Client: This site on very short patch repair endonuclease mixes exposed aromatic and aliphatic side chains with many arginines. How does a minibinder cover the greasy patches while accommodating the charges?

Target: MLDTFSPEKRSEIMRRVRSENTRPEILIGSLLHRLGFRFRKHRNDLPGKPDFVFPKHRAALFVHGCFWHRHSNCPHADTPASRQEYWLPKFTRTVERDRKNQEELKDMGWNVILAWECELRDLERLLNRLKRSILREYDNTAQIECAVLMAAEKKKGFRKG

Starting binder: MSEAELRELISKMVEVFQERGLTDEEAGNRMLFLLNQFGVEVPSSEDWSLVMDIYMEAVEERQ

Consultant: We can compare each trial with the reference, the best design so far. Structures and outcomes are computed rather than measured, with each substitution judged by how a model rates the predicted interface.

Client: What does L35I do in the binder's second helix?

Consultant: It scores level with the reference and is not kept. Neither leucine nor its branched isomer makes steady contact with the target.

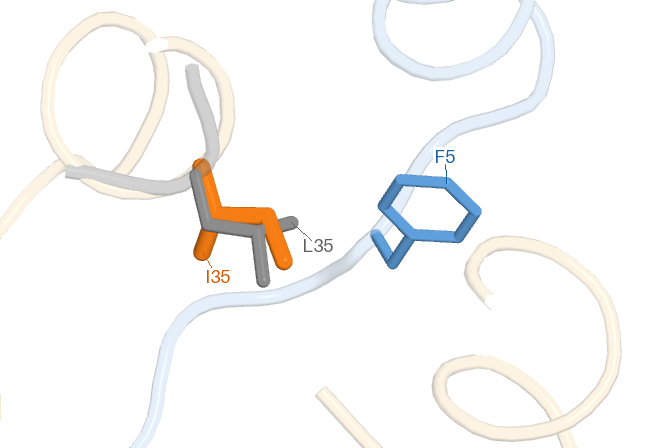
L35I with target F5; the old side chain is gray, the new one orange and the target's residues blue. In every panel, a dashed line is a polar contact in that particular model; some don't hold up in repeat predictions, and the text doesn't count them.

Client: And M52I/E57Q, in the third helix?

Consultant: The pair scores about the same, so the reference stays. Binder M52 nestles against target F67, P80 and W87, while binder E57 grazes target R83. The variant's placement is too uncertain to describe its contacts.

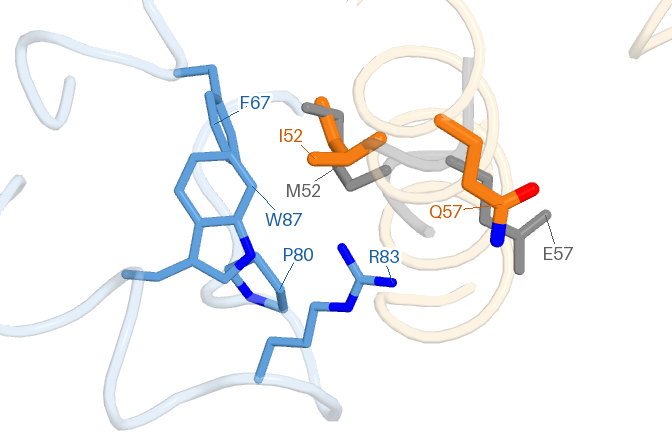
M52I/E57Q with target F67, P80, R83 and W87.

Client: What about R20Q, in the first helix?

Consultant: Predicted binding is essentially unchanged, and arginine stays. It hydrogen-bonds to the backbone of target V17, R18 and S19. Glutamine keeps only the V17 bond, suggesting the others add little.

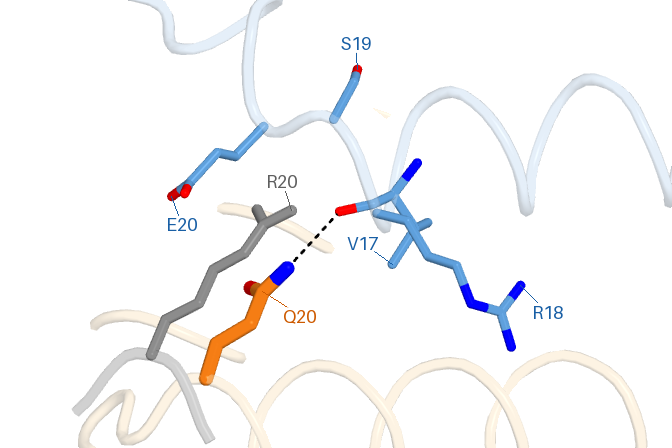
R20Q with target V17, R18, S19 and E20.

Client: How does S45D/S49D fare, adding acids to the third helix?

Consultant: It ties with the reference and is set aside. Binder position 45 goes from marginal contact to nothing steady, while aspartate at 49 bonds to target A81's backbone just as serine does.

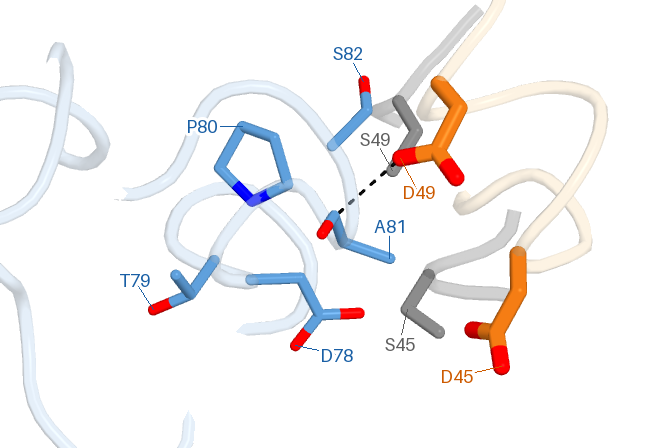
S45D/S49D with target D78 through S82.

Client: And F38Y, in the second helix?

Consultant: The score hardly moves, so phenylalanine remains. Both rings lie against target E12, I13 and R16. A hydrogen bond to target R16 replaces a backbone-mediated one to target K9, possibly an even trade.

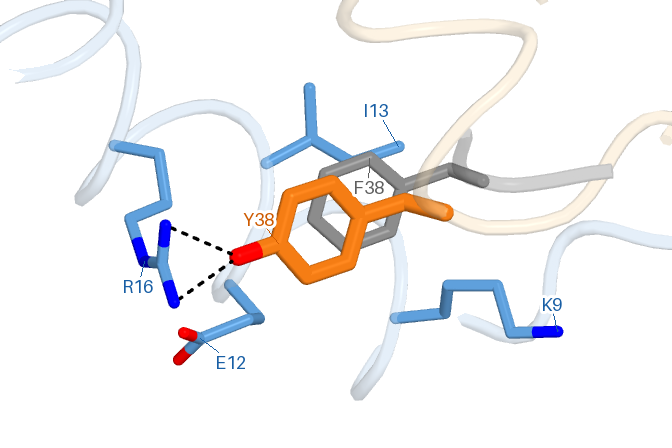
F38Y with target K9, E12, I13 and R16.

Client: What does reversing a loop charge with E41K do?

Consultant: It scores much like the reference and is not adopted. Glutamate sits near the similarly charged target D3. Lysine removes that repulsion but only brushes D3, which may explain the indifference.

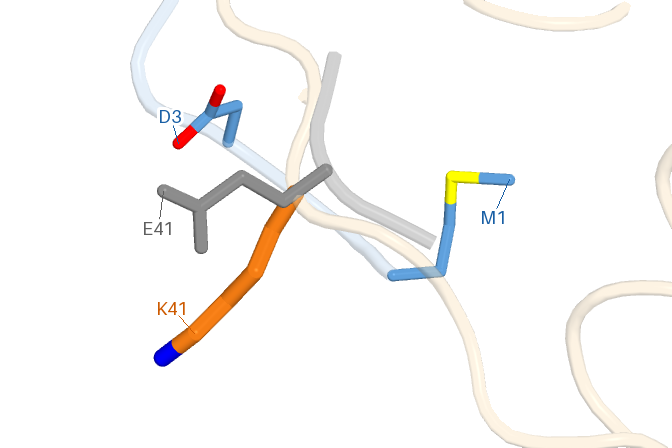
E41K with target M1 and D3.

Client: What about F33M/M56K, spanning the second and third helices?

Consultant: This trial scores below the reference and is dropped. Binder F33 rests against target P24, E117 and L120, and binder M56 against target R83, Y86 and W87. Either patch could suffer, but the variant cannot be placed reliably, and neither substitution is isolated.

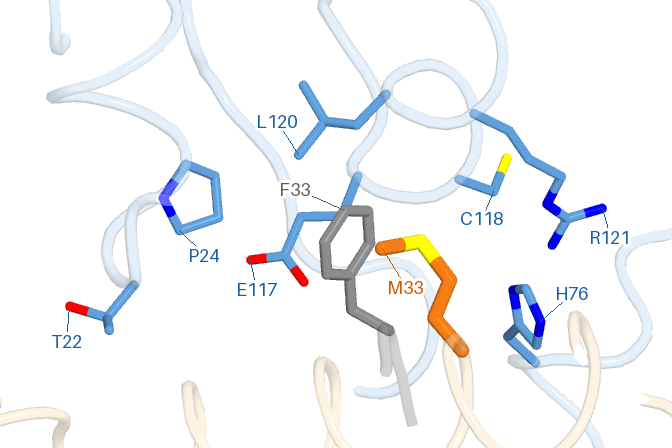
F33M with target residues including P24, E117 and L120.

Client: And D24E/W48L, in those same helices?

Consultant: It scores far above the reference and takes its place. Binder D24 only skims target W68 and Y86, whereas the longer glutamate lies against Y86 and hydrogen-bonds to it. At binder position 48, leucine gives up tryptophan's contacts with target P75 and H76, keeps D78 and reaches F67. Longer polar reach and a snugger hydrophobic fit are both plausible causes, but their shares cannot be separated.

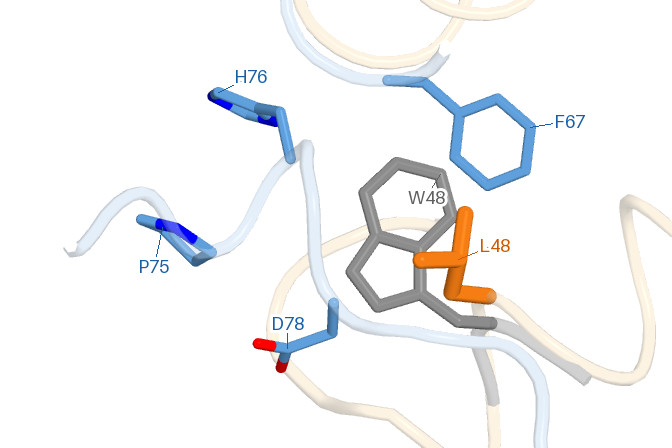
W48L with target F67, P75, H76 and D78.

Client: What happens with K12I, in the first helix?

Consultant: It is predicted to bind better and is carried forward. Lysine contacts target M14, while isoleucine also covers target R10 and I13, so a branched hydrocarbon seems to suit this helical face. The pose shifts too, bringing binder E5 and E8 against the target loop around T4, so the gain may not be purely local.

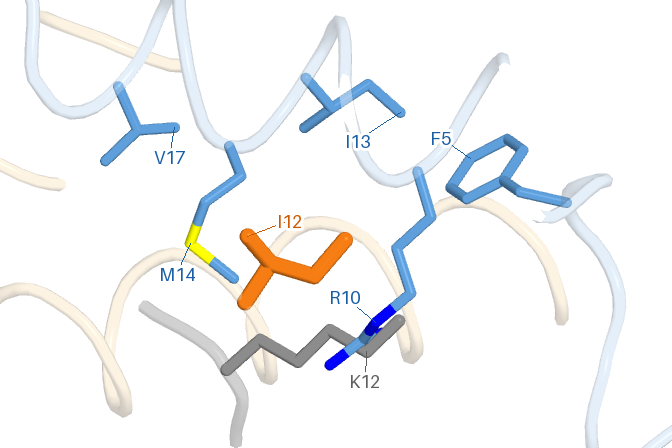
K12I with target F5, R10, I13, M14 and V17.

Client: And E8I, one helical turn away?

Consultant: That scores below the reference, so glutamate stays. Both residues touch target T4 and F5, but glutamate also hydrogen-bonds to their backbone and forms a salt bridge with target R10. Losing those polar interactions probably explains the drop.

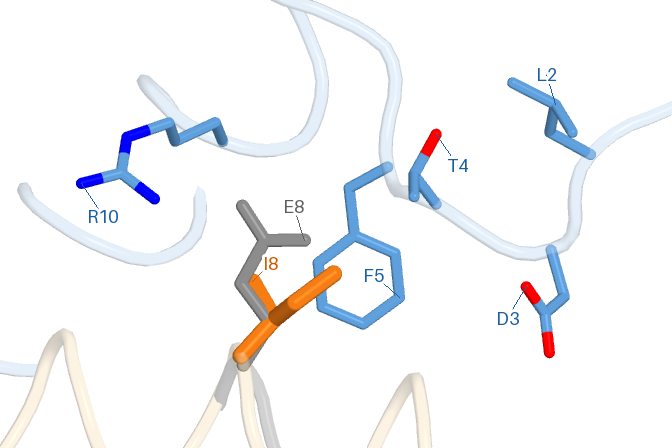
E8I with target residues including T4, F5 and R10.

Client: How does I12L/F33S compare?

Consultant: It comes out about even and is not kept. Leucine covers the same target residues as isoleucine. Serine largely abandons phenylalanine's contacts with target T22, P24 and L120, so the ring may be dispensable, although leucine or new contacts elsewhere could mask a cost.

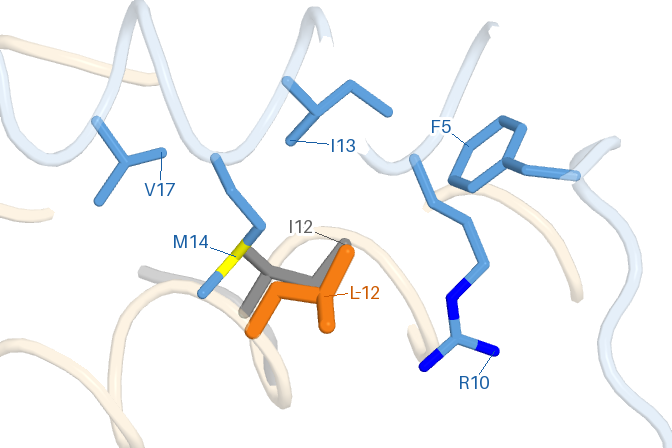
I12L with target F5, R10, I13, M14 and V17.

Client: What about N36P, late in the second helix?

Consultant: It scores above the reference and replaces it. Neither residue steadily touches the target in this pose, so direct contacts do not explain the gain. Proline restricts the backbone and might reposition the helix, since binder E24 and N29 gain hydrogen bonds to target W68 and F67, respectively.

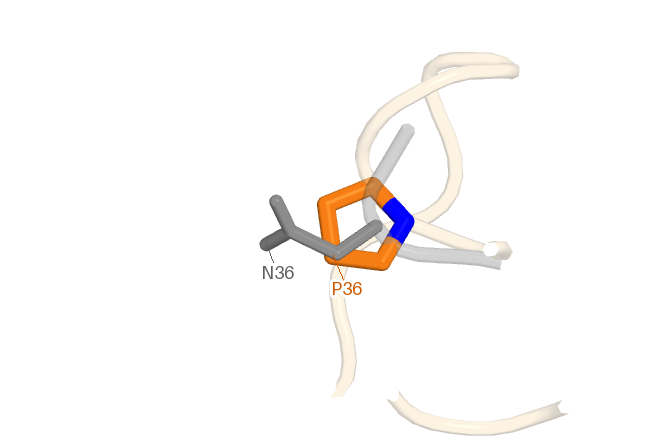
N36P, with no target residue close enough to draw.

Client: And the charge reversal E15K, in the first helix?

Consultant: Predicted binding is worse, and the reference stands. Glutamate forms a salt bridge with target R10, while lysine instead leans on target M14. An acid appears the better partner for that arginine.

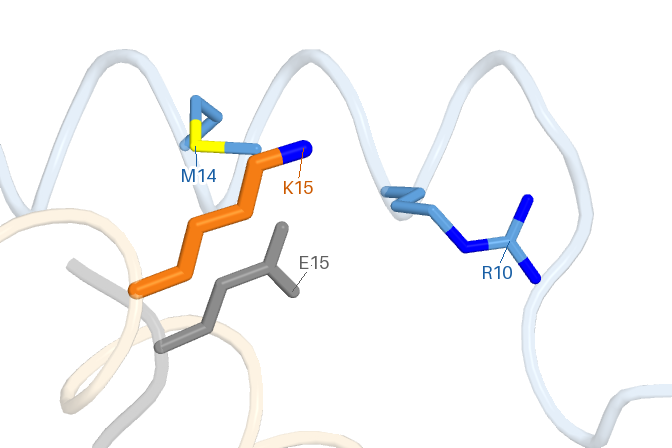
E15K with target R10 and M14.

Client: What does R30Q do in the second helix?

Consultant: It scores below the reference and is discarded. Glutamine removes a like charge beside target R23 and keeps the hydrogen bond to target T22's backbone, but loses contact with target P24. Arginine's reach may outweigh its electrostatic cost.

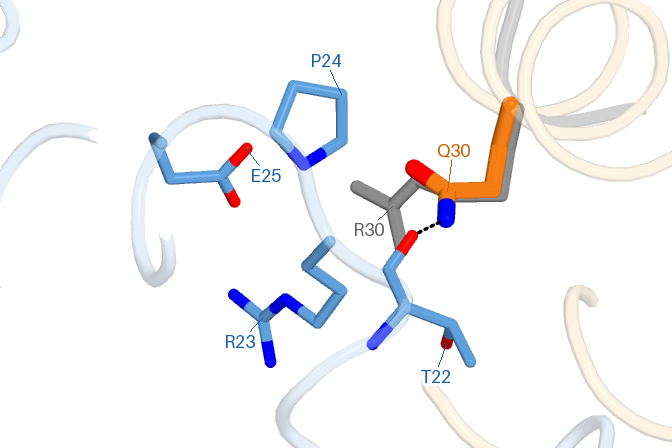
R30Q with target T22, R23, P24 and E25.

Client: And L34F, a turn further along?

Consultant: It falls far below the reference, so leucine stays. Leucine touches target T22, and phenylalanine adds target V17 and E20. However, binder R30 loses its hydrogen bond to target T22, and binder E24 its bond to target W68. The bulkier ring may disturb how the helix sits.

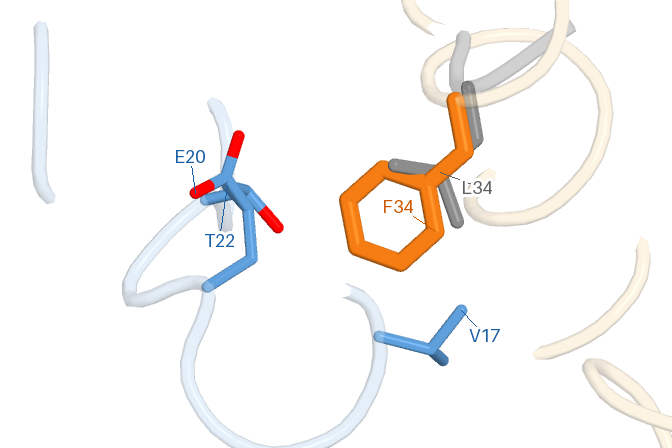
L34F with target V17, E20 and T22.

Client: How about E5Q/S49N, in the first and third helices?

Consultant: The pair is predicted to bind worse and is left out. Glutamine keeps glutamate's contact with target F5 but loses T4. Asparagine keeps serine's bond to target A81's backbone and also rests against P80 and A81. These small changes do not clearly explain the result.

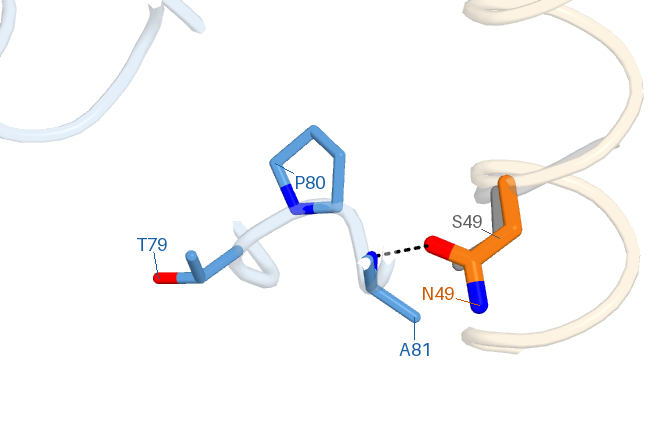
S49N with target T79, P80 and A81.

Client: And M56Q, in the third helix?

Consultant: This trial scores far below the reference, and methionine is retained. It lies against target R83, Y86 and W87, whereas glutamine scarcely reaches Y86. That aromatic patch seems to prefer a nonpolar side chain, consistent with the earlier pair containing M56K.

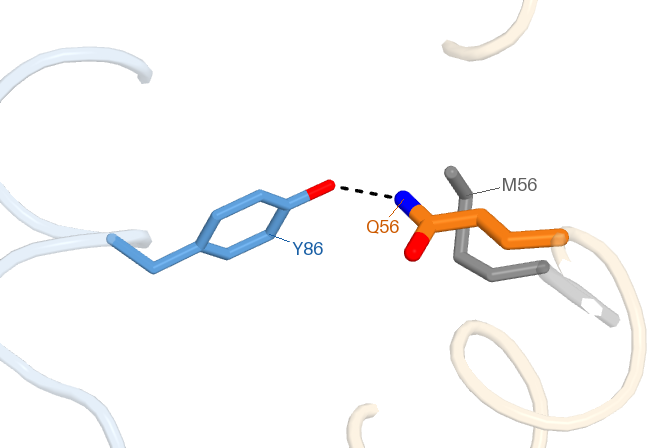
M56Q with target Y86, the old binder laid onto the new pose.

Client: Which design ranks highest overall?

Consultant: The one carrying K12I/D24E/N36P/W48L. It scores far above the start, and its interface is predicted with confidence.

Its sequence: MSEAELRELISIMVEVFQERGLTEEEAGNRMLFLLPQFGVEVPSSEDLSLVMDIYMEAVEERQ

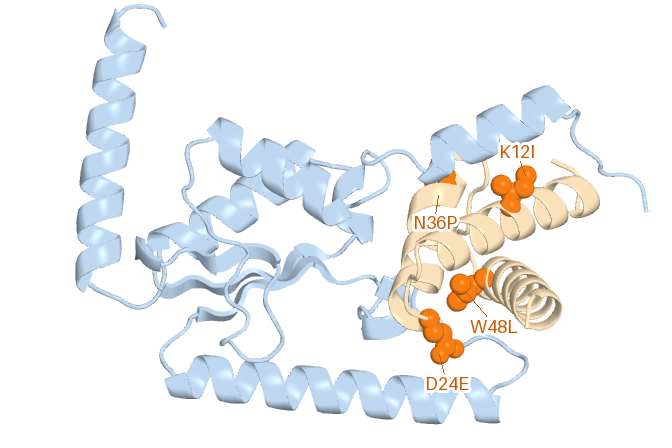
The whole final complex, target pale blue and binder pale orange, with side chains that differ from the start as orange spheres.

Client: So what does this target want from a binder?

Consultant: The predictions favor nonpolar side chains on two patches. Isoleucine, or perhaps leucine, at binder position 12 covers target I13 and M14. Binder L48, M52 and M56 cover the aromatic region of target F67, Y86 and W87, with the clearest evidence for M56.

Around those patches they favor acids with partners: binder E8 at the backbone of target T4 and F5, binder E15 at target R10, and binder E24 at target Y86 and K90. Binder E24 and L48 are supported only as a pair. The binder's second helix does best with arginine at 30, leucine at 34 and proline at 36.

In the binder, they argue against a polar residue at 56, an aromatic ring at 34, glutamine at 30, a hydrocarbon at 8 and a positive charge at 15.